Client: The target is a cytosolic protein from Bacillales.

Target sequence: MAKLKGVFKRFSQECETADKHQEKELETRYYKVSFDKVYDEVKRYFSGDGYEISSESKDHGEIMITRTKSPKMFLIATVVSTRPMHTALDLKASTDQMVVGGAYPKLKEEISACYQALAKEMREAEK

Starting minibinder sequence: SREVFEALKRPLEPIAREAAARGLDGDELWLLMREYRSGLKSPSDYLIAFNASLEVVAEYEAAQ

Folding the sequences together gives this model.
Amino acid sequence: MAKLKGVFKRFSQECETADKHQEKELETRYYKVSFDKVYDEVKRYFSGDGYEISSESKDHGEIMITRTKSPKMFLIATVVSTRPMHTALDLKASTDQMVVGGAYPKLKEEISACYQALAKEMREAEK
Amino acid sequence: SREVFEALKRPLEPIAREAAARGLDGDELWLLMREYRSGLKSPSDYLIAFNASLEVVAEYEAAQ
């Protein structure tokens, strides 16, 4: 029932990237740079206006973020070194707030905006 | 509270045992624990489980 689930997806309160994803803009991104570079660039992006970093571990490549503007969101960034100079970034966004018309488009928009901003800073790689 | 912490840590213990049985390192264990945490709906529960995961992986790496 993928098509029926897709019709109700816009009301989902969470959106997550994956290597194999029905939507291309939600496929995991890979970069031709070190783990440290990706981690630091992600942290820099989420240190900007409208975000607060709730917790992080560089040793484990995970950053928890609160988006403070409406609708408030909880985001998780996961950075994984796959091989030398080849690093993956996954993102998950969720909200406990009700959004008129459904929350999913706003969550997806946040993930896509992050990937688009990072593409200006780091060269993307193949999976 | 300590009670919530222990309740959220307890499910991580069998995950660590599975990782040990598979010969996984601490980074691979962390990814398994993240899959568990991804199912938590509450940001506060996620944060508590995140901190519990730090304890579990530290204990795991110390035992290797």
């Amino acid at each position: 029932m993928a098509k029926l689930k897709g019709v109700f997806k816009r009301f989902s309160q969470e959106c997550e990237t994956a290597d194999k994803h029905q939507e291309k803009e939600l496929e995991t991104r890979y970069y031709k740079v070190s783990f440290d570079k990706v981690y630091d660039e992600v942290k820099r992006y989420f240190s900007g206006d409208g975000y607060e970093i709730s917790s992080e571990s560089k040793d484990h490549g995970e950053i928890m973020i609160t988006r403070t503007k409406s609708p408030k969101m909880f985001l998780i960034a996961t950075v994984v070194s796959t091989r030398p100079m080849h690093t993956a970034l996954d993102l998950k966004a969720s909200t406990d707030q009700m959004v008129v018309g459904g929350a999913y488009p706003k969550l997806k928009e946040e993930i896509s905006a992050c990937y688009q901003a990072l593409a200006k800073e780091m060269r993307e790689a193949e999976k | 509270s300590r009670e919530v912490f222990e309740a959220l840590k307890r499910p991580l213990e069998p995950i660590a045992r599975e990782a040990a049985a598979r010969g996984l390192d601490g980074d691979e264990l962390w990814l398994l624990m993240r899959e568990y945490r991804s199912g938590l709906k509450s940001p506060s529960d996620y944060l508590i489980a995140f901190n519990a995961s730090l304890e579990v992986v530290a204990e795991y790496e110390a035992a290797q």

Consultant: All the structures and outcomes here are computed predictions, and none has been tested by experiment.

Client: The first round is Pro43Trp, in the binder's third helix. How does it fare?

Consultant: Predicted binding is weaker, so the starting design stays. Pro43 rests against the target's Phe74, whereas with tryptophan the binder has no reliable placement. Proline's compact ring restricts the backbone and suits the beginning of a helix, so it may supply a local shape that tryptophan cannot.

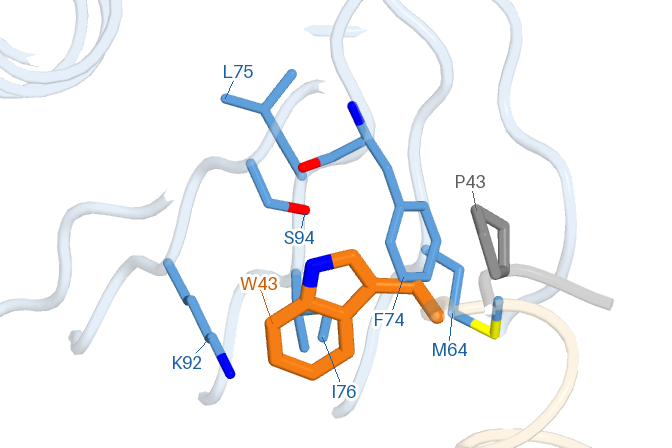
Pro43Trp laid onto the earlier design's pose, with the old side chain gray, the new one orange and target residues, including Phe74, Ile76 and Lys92, blue. In every panel, a dashed line is a polar contact in that particular model; the text follows the consensus of the predictions, so the two can differ.

Client: What about Arg37Ser, in the second helix?

Consultant: Computed binding goes down, and the mutation is dropped. The binder's Arg37 forms a salt bridge with the target's Glu62, and with serine the binding arrangement becomes uncertain. A short, neutral side chain presumably lacks both the reach and the charge to pair with that carboxylate.

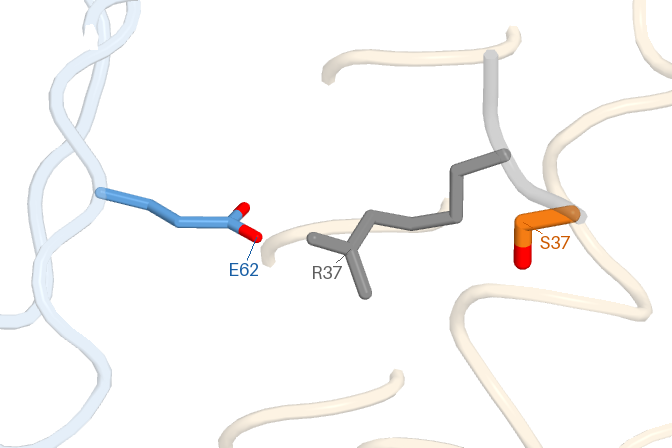
Arg37Ser, shown with the target's Glu62.

Client: And Asp27Asn, earlier in the same helix?

Consultant: This variant is more likely to bind, by the model, and becomes the best design so far. Aspartate only grazes the target's Asp59 and His60, while asparagine makes a hydrogen bond to His60. The amide keeps nearly the same shape and removes a negative charge near Asp59, so relief from repulsion may add to the benefit of the new bond.

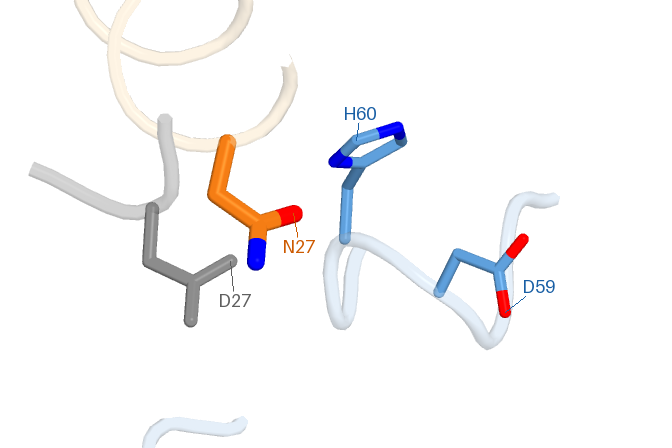
Asp27Asn beside Asp59 and His60 of the target.

Client: With Asn27 carried forward, what does Phe50Ile do in the third helix?

Consultant: It makes predicted binding much weaker, so phenylalanine stays. In the best design so far, Phe50 lies across the target's Glu56, Ser57, Glu62 and Met64, all in strands. The isoleucine variant cannot be placed with confidence. A broad, flat ring probably covers this sheet surface in a way that a smaller, branched side chain cannot.

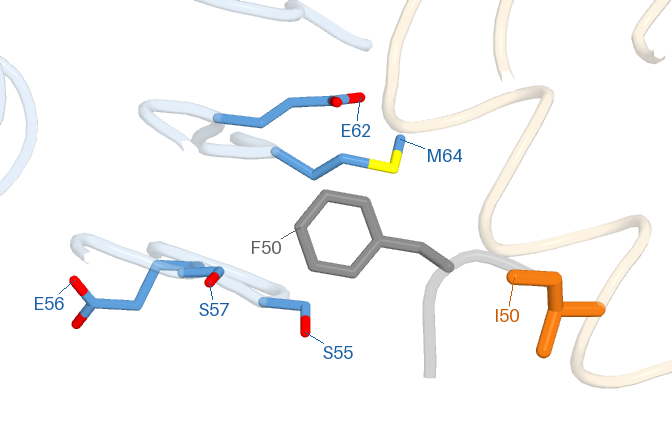
Phe50Ile laid onto the earlier design's pose, with the target's Ser55, Glu56, Ser57, Glu62 and Met64.

Client: One helical turn along, how does Leu54Asn compare?

Consultant: Computed binding falls sharply, and leucine is retained. The binder's Leu54 only brushes the target's Ser57, yet asparagine leaves the complex without a dependable structure. That light contact does not explain so large a loss. One possibility is that leucine supports the binder's own helix, since asparagine is more polar and a poorer helix former.

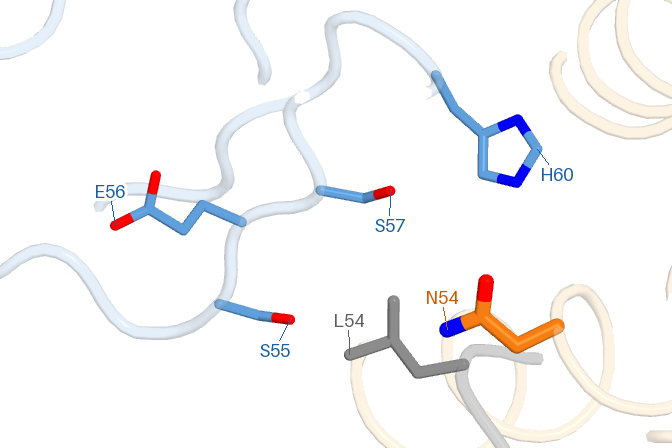
Leu54Asn with target residues Ser55, Glu56, Ser57 and His60.

Client: What happens with Glu18Asp, over in the first helix?

Consultant: Predicted binding is stronger, and Asp18 joins Asn27 in the best design so far. Neither glutamate nor the shorter aspartate keeps any regular contact with the target. Elsewhere, a salt bridge appears between the binder's Arg34 and the target's Glu16. The effect may be indirect, but the contacts do not show how it arises.

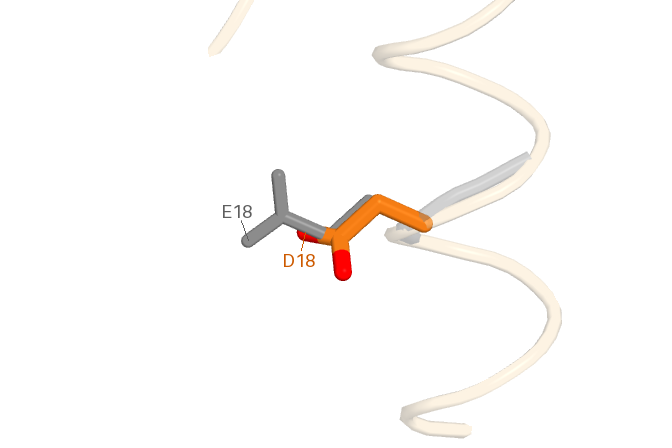
Glu18Asp, with the old binder laid onto the new pose and no target residue near enough to draw.

Client: The next round is Tyr46Gln, in the third helix. What is the result?

Consultant: Computed binding goes up by a large margin, so Gln46 is carried forward too. Tyrosine hydrogen-bonds to the target's Glu62 and sits against Met64, Phe74 and Ile76, while glutamine only skims the target's Met64, Ile76 and Lys92.

Other contacts rearrange. The binder's Leu47 now meets the target's Ser54, and its Asn51 hydrogen-bonds to the target's Ser55. Meanwhile, binder Leu31 leaves target Val80, and binder Arg34 loses its salt bridge to target Glu16 and its hydrogen bond to target Thr78. A slimmer, flexible side chain may let the third helix settle better against the sheet, outweighing what is lost.

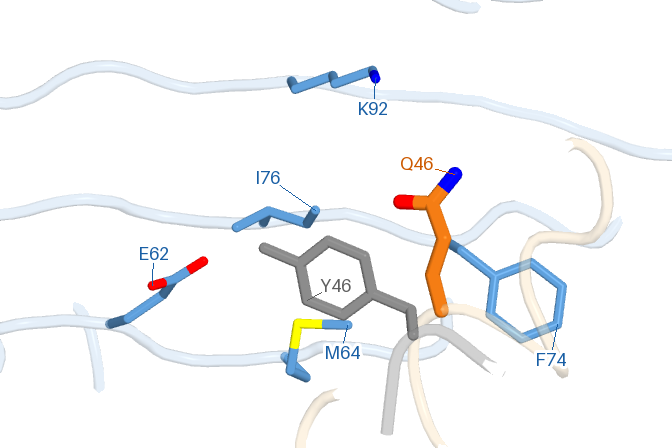
Tyr46Gln among the target's Glu62, Met64, Phe74, Ile76 and Lys92.

Client: How does Trp30His, in the second helix, do on that background?

Consultant: The design becomes far less likely to bind, by the model, and tryptophan stays. Trp30 leans on the target's His60 and Glu62 and hydrogen-bonds to Glu62. Histidine keeps the bond and the His60 contact but stops packing against Glu62, and the binder's Val57 also loses touch with His60. This suggests that the hydrogen bond is not enough without the larger ring surface.

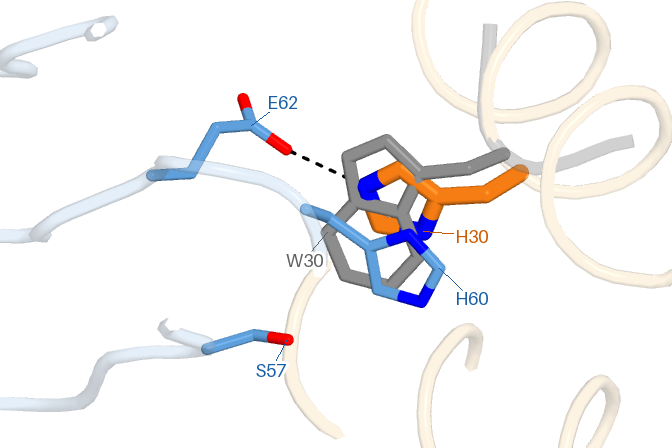
Trp30His near the target's Ser57, His60 and Glu62.

Client: Back in the third helix, what comes of Phe50Val?

Consultant: Predicted binding is much weaker, and the mutation is set aside. Phe50 at this stage covers the target's Ser55, Glu56, Glu62 and Met64, and with valine no trustworthy arrangement emerges. Like isoleucine, valine branches close to the backbone, and it probably leaves much of that patch uncovered.

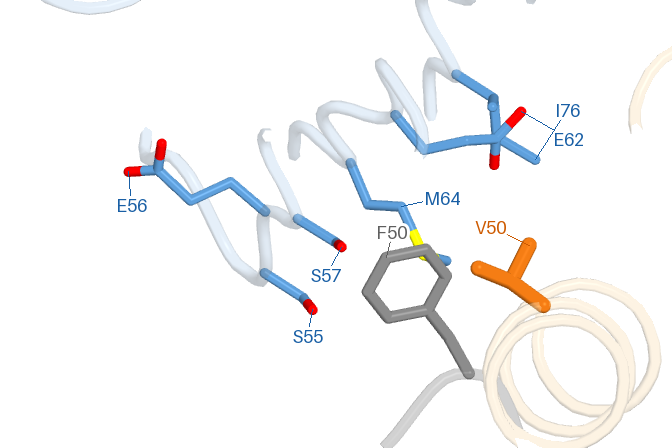
Phe50Val with Ser55, Glu56, Ser57, Glu62, Met64 and Ile76 of the target.

Client: And Trp30Leu, in the second helix?

Consultant: Computed binding drops steeply, so the best design so far is unchanged. Where tryptophan holds against the target's His60 and Glu62, the leucine variant has no clear position on the target. Leucine offers neither an aromatic face nor a side-chain donor for Glu62, so hydrophobicity alone seems insufficient here.

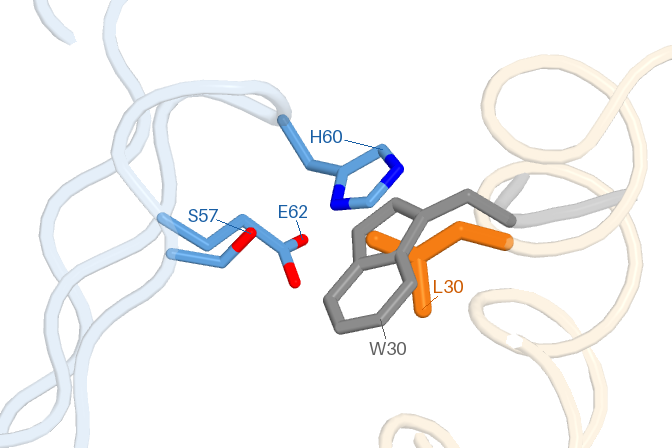
Trp30Leu, drawn with target residues Ser57, His60 and Glu62.

Client: What does Glu61Tyr do, near the binder's C-terminus?

Consultant: It weakens predicted binding and is not kept. Neither side chain at this position in the third helix engages the target steadily, but the binder's Val57, a turn away, loses its contact with the target's His60. The bulky ring may disturb how this end of the helix sits, though no direct contact accounts for the result.

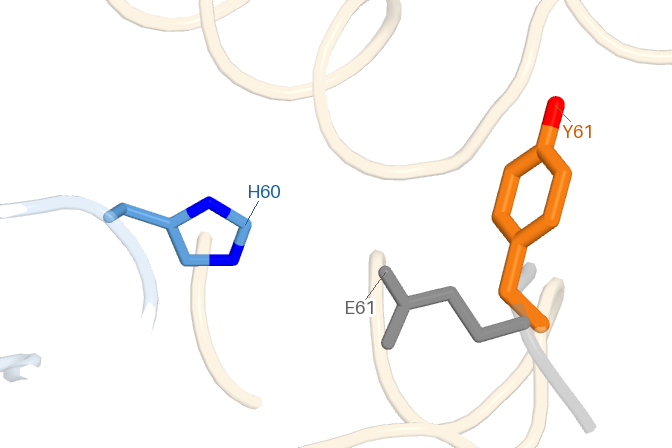
Glu61Tyr and the target's His60.

Client: How about Asn51Asp, in the middle of that helix?

Consultant: By the model, this variant is less likely to bind, so asparagine remains. Both side chains hydrogen-bond to the target's Ser55, but with aspartate the binder's Trp30 loses its hydrogen bond to the target's Glu62. An added negative charge may be unwelcome on a target surface that already carries Glu56 and Glu62.

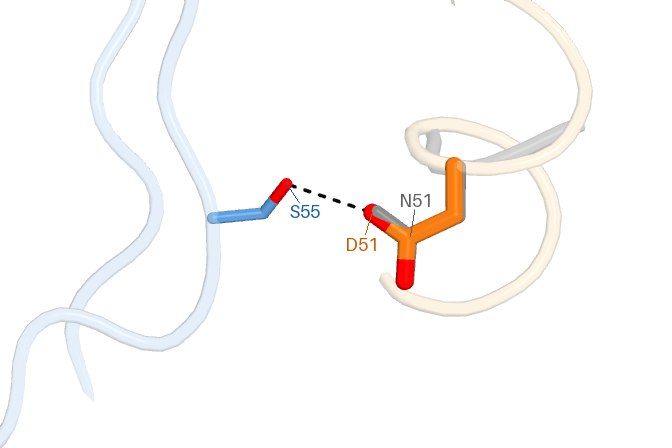
Asn51Asp next to Ser55 of the target.

Client: What is the outcome for Pro43Ile, at the start of the third helix?

Consultant: Computed binding goes down a long way, and proline stays. Isoleucine keeps proline's contact with the target's Phe74 and also reaches Thr95 and Asp96, so lost packing does not explain the result. As with tryptophan, the cost may lie in giving up proline's backbone geometry.

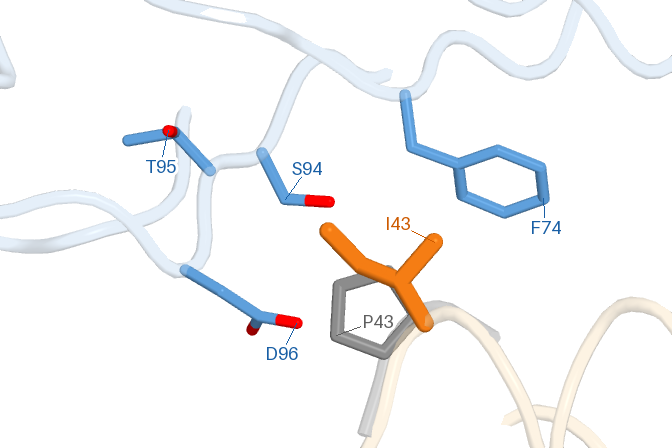
Pro43Ile with the target's Phe74, Ser94, Thr95 and Asp96.

Client: In the second helix again, how does Trp30Tyr fare?

Consultant: Predicted binding is weaker, and tryptophan is kept. Tyrosine reproduces the packing against the target's His60 and Glu62, along with the hydrogen bond to Glu62. Binder Arg34 gains contact with target Glu62, and binder Gln46 with target Phe74, but the binder's Asn27 and Val57 both lose their hold on His60. The setback is smaller than with histidine or leucine, which fits a preference for a large aromatic ring bearing a hydrogen bond donor.

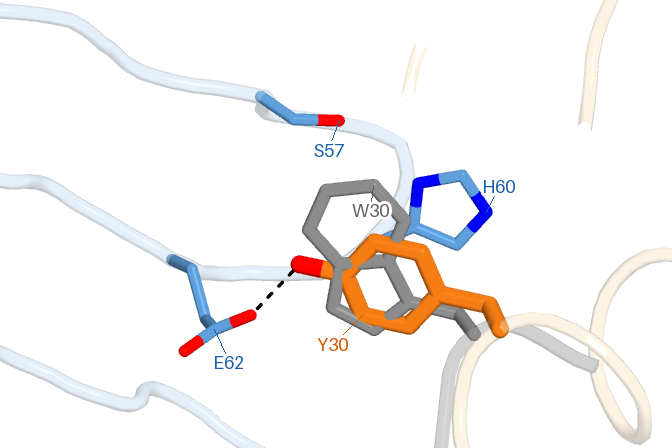
Trp30Tyr alongside the target's Ser57, His60 and Glu62.

Client: And Arg34Gln, a turn further along?

Consultant: Computed binding declines, so the mutation is left behind. Arg34 makes only glancing contact with the target's Glu62 and Thr78, whereas glutamine lies against Glu62 and hydrogen-bonds to it. Those added contacts do not explain a loss. Arginine's positive charge may help near this acidic patch even without a steady salt bridge.

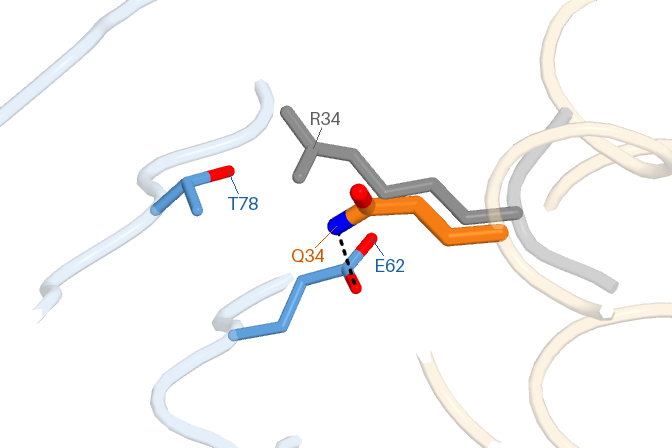
Arg34Gln with target residues Glu62 and Thr78.

Client: What does the model make of Phe50Leu, in the third helix?

Consultant: It finds the design much less likely to bind, and Phe50 stays. The ring's contacts with the target's Ser55, Glu56, Glu62 and Met64 give way to an uncertain placement of the binder. Leucine forms helices well, so its sharing the fate of isoleucine and valine points to the missing aromatic ring as the likely common cause.

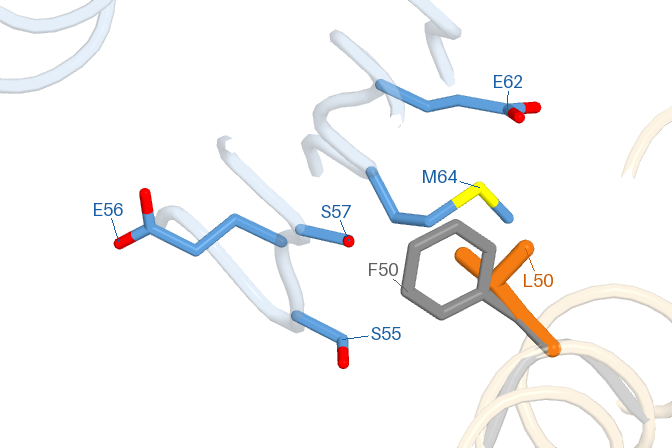
Phe50Leu laid onto the earlier design's pose, showing the target's Ser55, Glu56, Ser57, Glu62 and Met64.

Client: How does Arg37Lys, in the second helix, turn out?

Consultant: Predicted binding weakens, and arginine is retained. Its salt bridge with the target's Glu62 dwindles to a faint contact with lysine, although the charge is the same. Taken with the serine result, this suggests that the pairing depends on arginine's longer reach and flat guanidinium group.

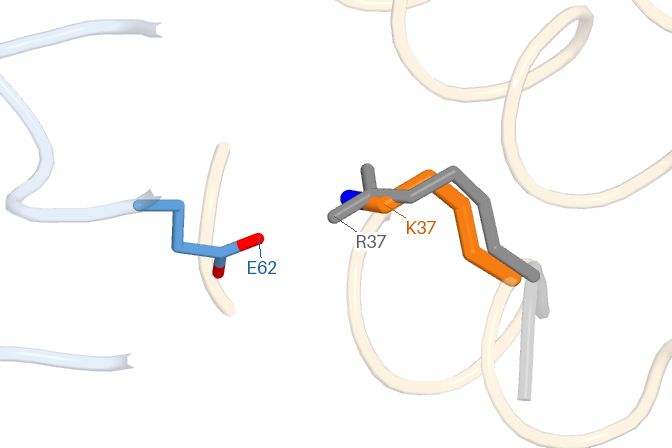
Arg37Lys beside the target's Glu62.

Client: What about Arg34Tyr, in the same helix?

Consultant: Computed binding goes down heavily, so this mutation is dropped as well. Tyrosine presses against the target's Glu62, where arginine only brushes Glu62 and Thr78. Like glutamine, it trades a positive charge for closer contact, and its rigid ring may be harder to accommodate, which could account for the larger loss.

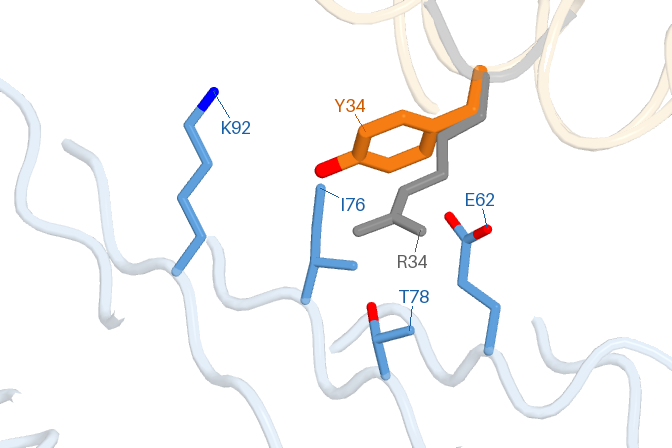
Arg34Tyr among Glu62, Ile76, Thr78 and Lys92 of the target.

Client: And Pro43Tyr, in the third helix?

Consultant: Predicted binding is far weaker, leaving the best design so far as it is. Proline's contact with the target's Phe74 disappears, and tyrosine finds no lasting partner. The binder shifts on the target, and its Trp30 stops packing against the target's Glu62. All three replacements at position 43 fit the idea that proline helps set how the binder sits.

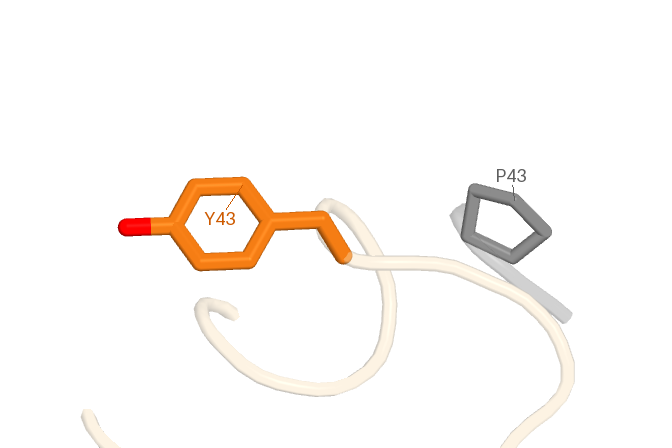
Pro43Tyr, with the old binder laid onto the new pose and no target residue close enough to show.

Client: Which design ranks highest overall?

Consultant: The one carrying Glu18Asp, Asp27Asn and Tyr46Gln. By the model, it is far more likely to bind than the starting design, and its interface is predicted with confidence.

Final sequence: SREVFEALKRPLEPIARDAAARGLDGNELWLLMREYRSGLKSPSDQLIAFNASLEVVAEYEAAQ

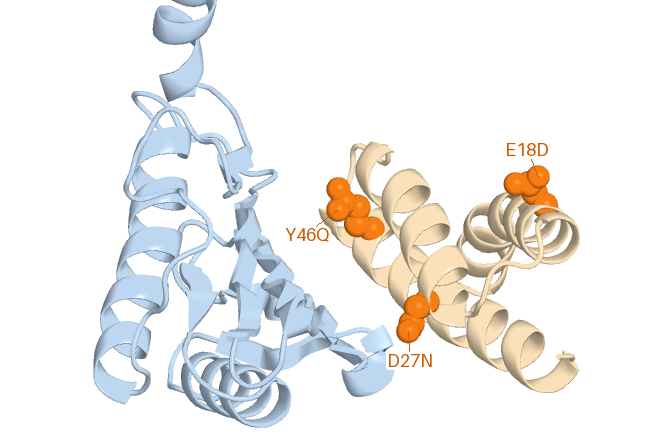
The whole final complex, with the target pale blue, the binder pale orange and the changed side chains, Asp18, Asn27 and Gln46, as orange spheres.

Client: So what does this target want from a binder?

Consultant: The predictions favor two helices gathered around the target's His60, Glu62 and the neighboring strand surface. On the binder's second helix, they favor neutral Asn27 to hydrogen-bond with His60, the large ring and donor of Trp30 against His60 and Glu62, and Arg37 for the salt bridge to Glu62. Arginine is also preferred at position 34, despite its light contact.

On the third helix, they favor Pro43 against the target's Phe74, aromatic Phe50 across the strands, and neutral Asn51 bonded to the target's Ser55. The binder's Leu47 adds packing against target Ser54 and Met64, and its Val57 against target His60, though neither position is varied. Glutamine is preferred to tyrosine at binder position 46, while Leu54 and Asp18 are favored for reasons the contacts leave open.

The predictions argue against replacing the binder's Pro43, shrinking its Trp30, exchanging its Phe50 for an aliphatic side chain, giving up arginine at 34 or 37, or placing aspartate at 27 or 51. They also caution against judging a mutation by added contact alone, since closer contact at binder positions 34, 43 and 46 goes with weaker computed binding.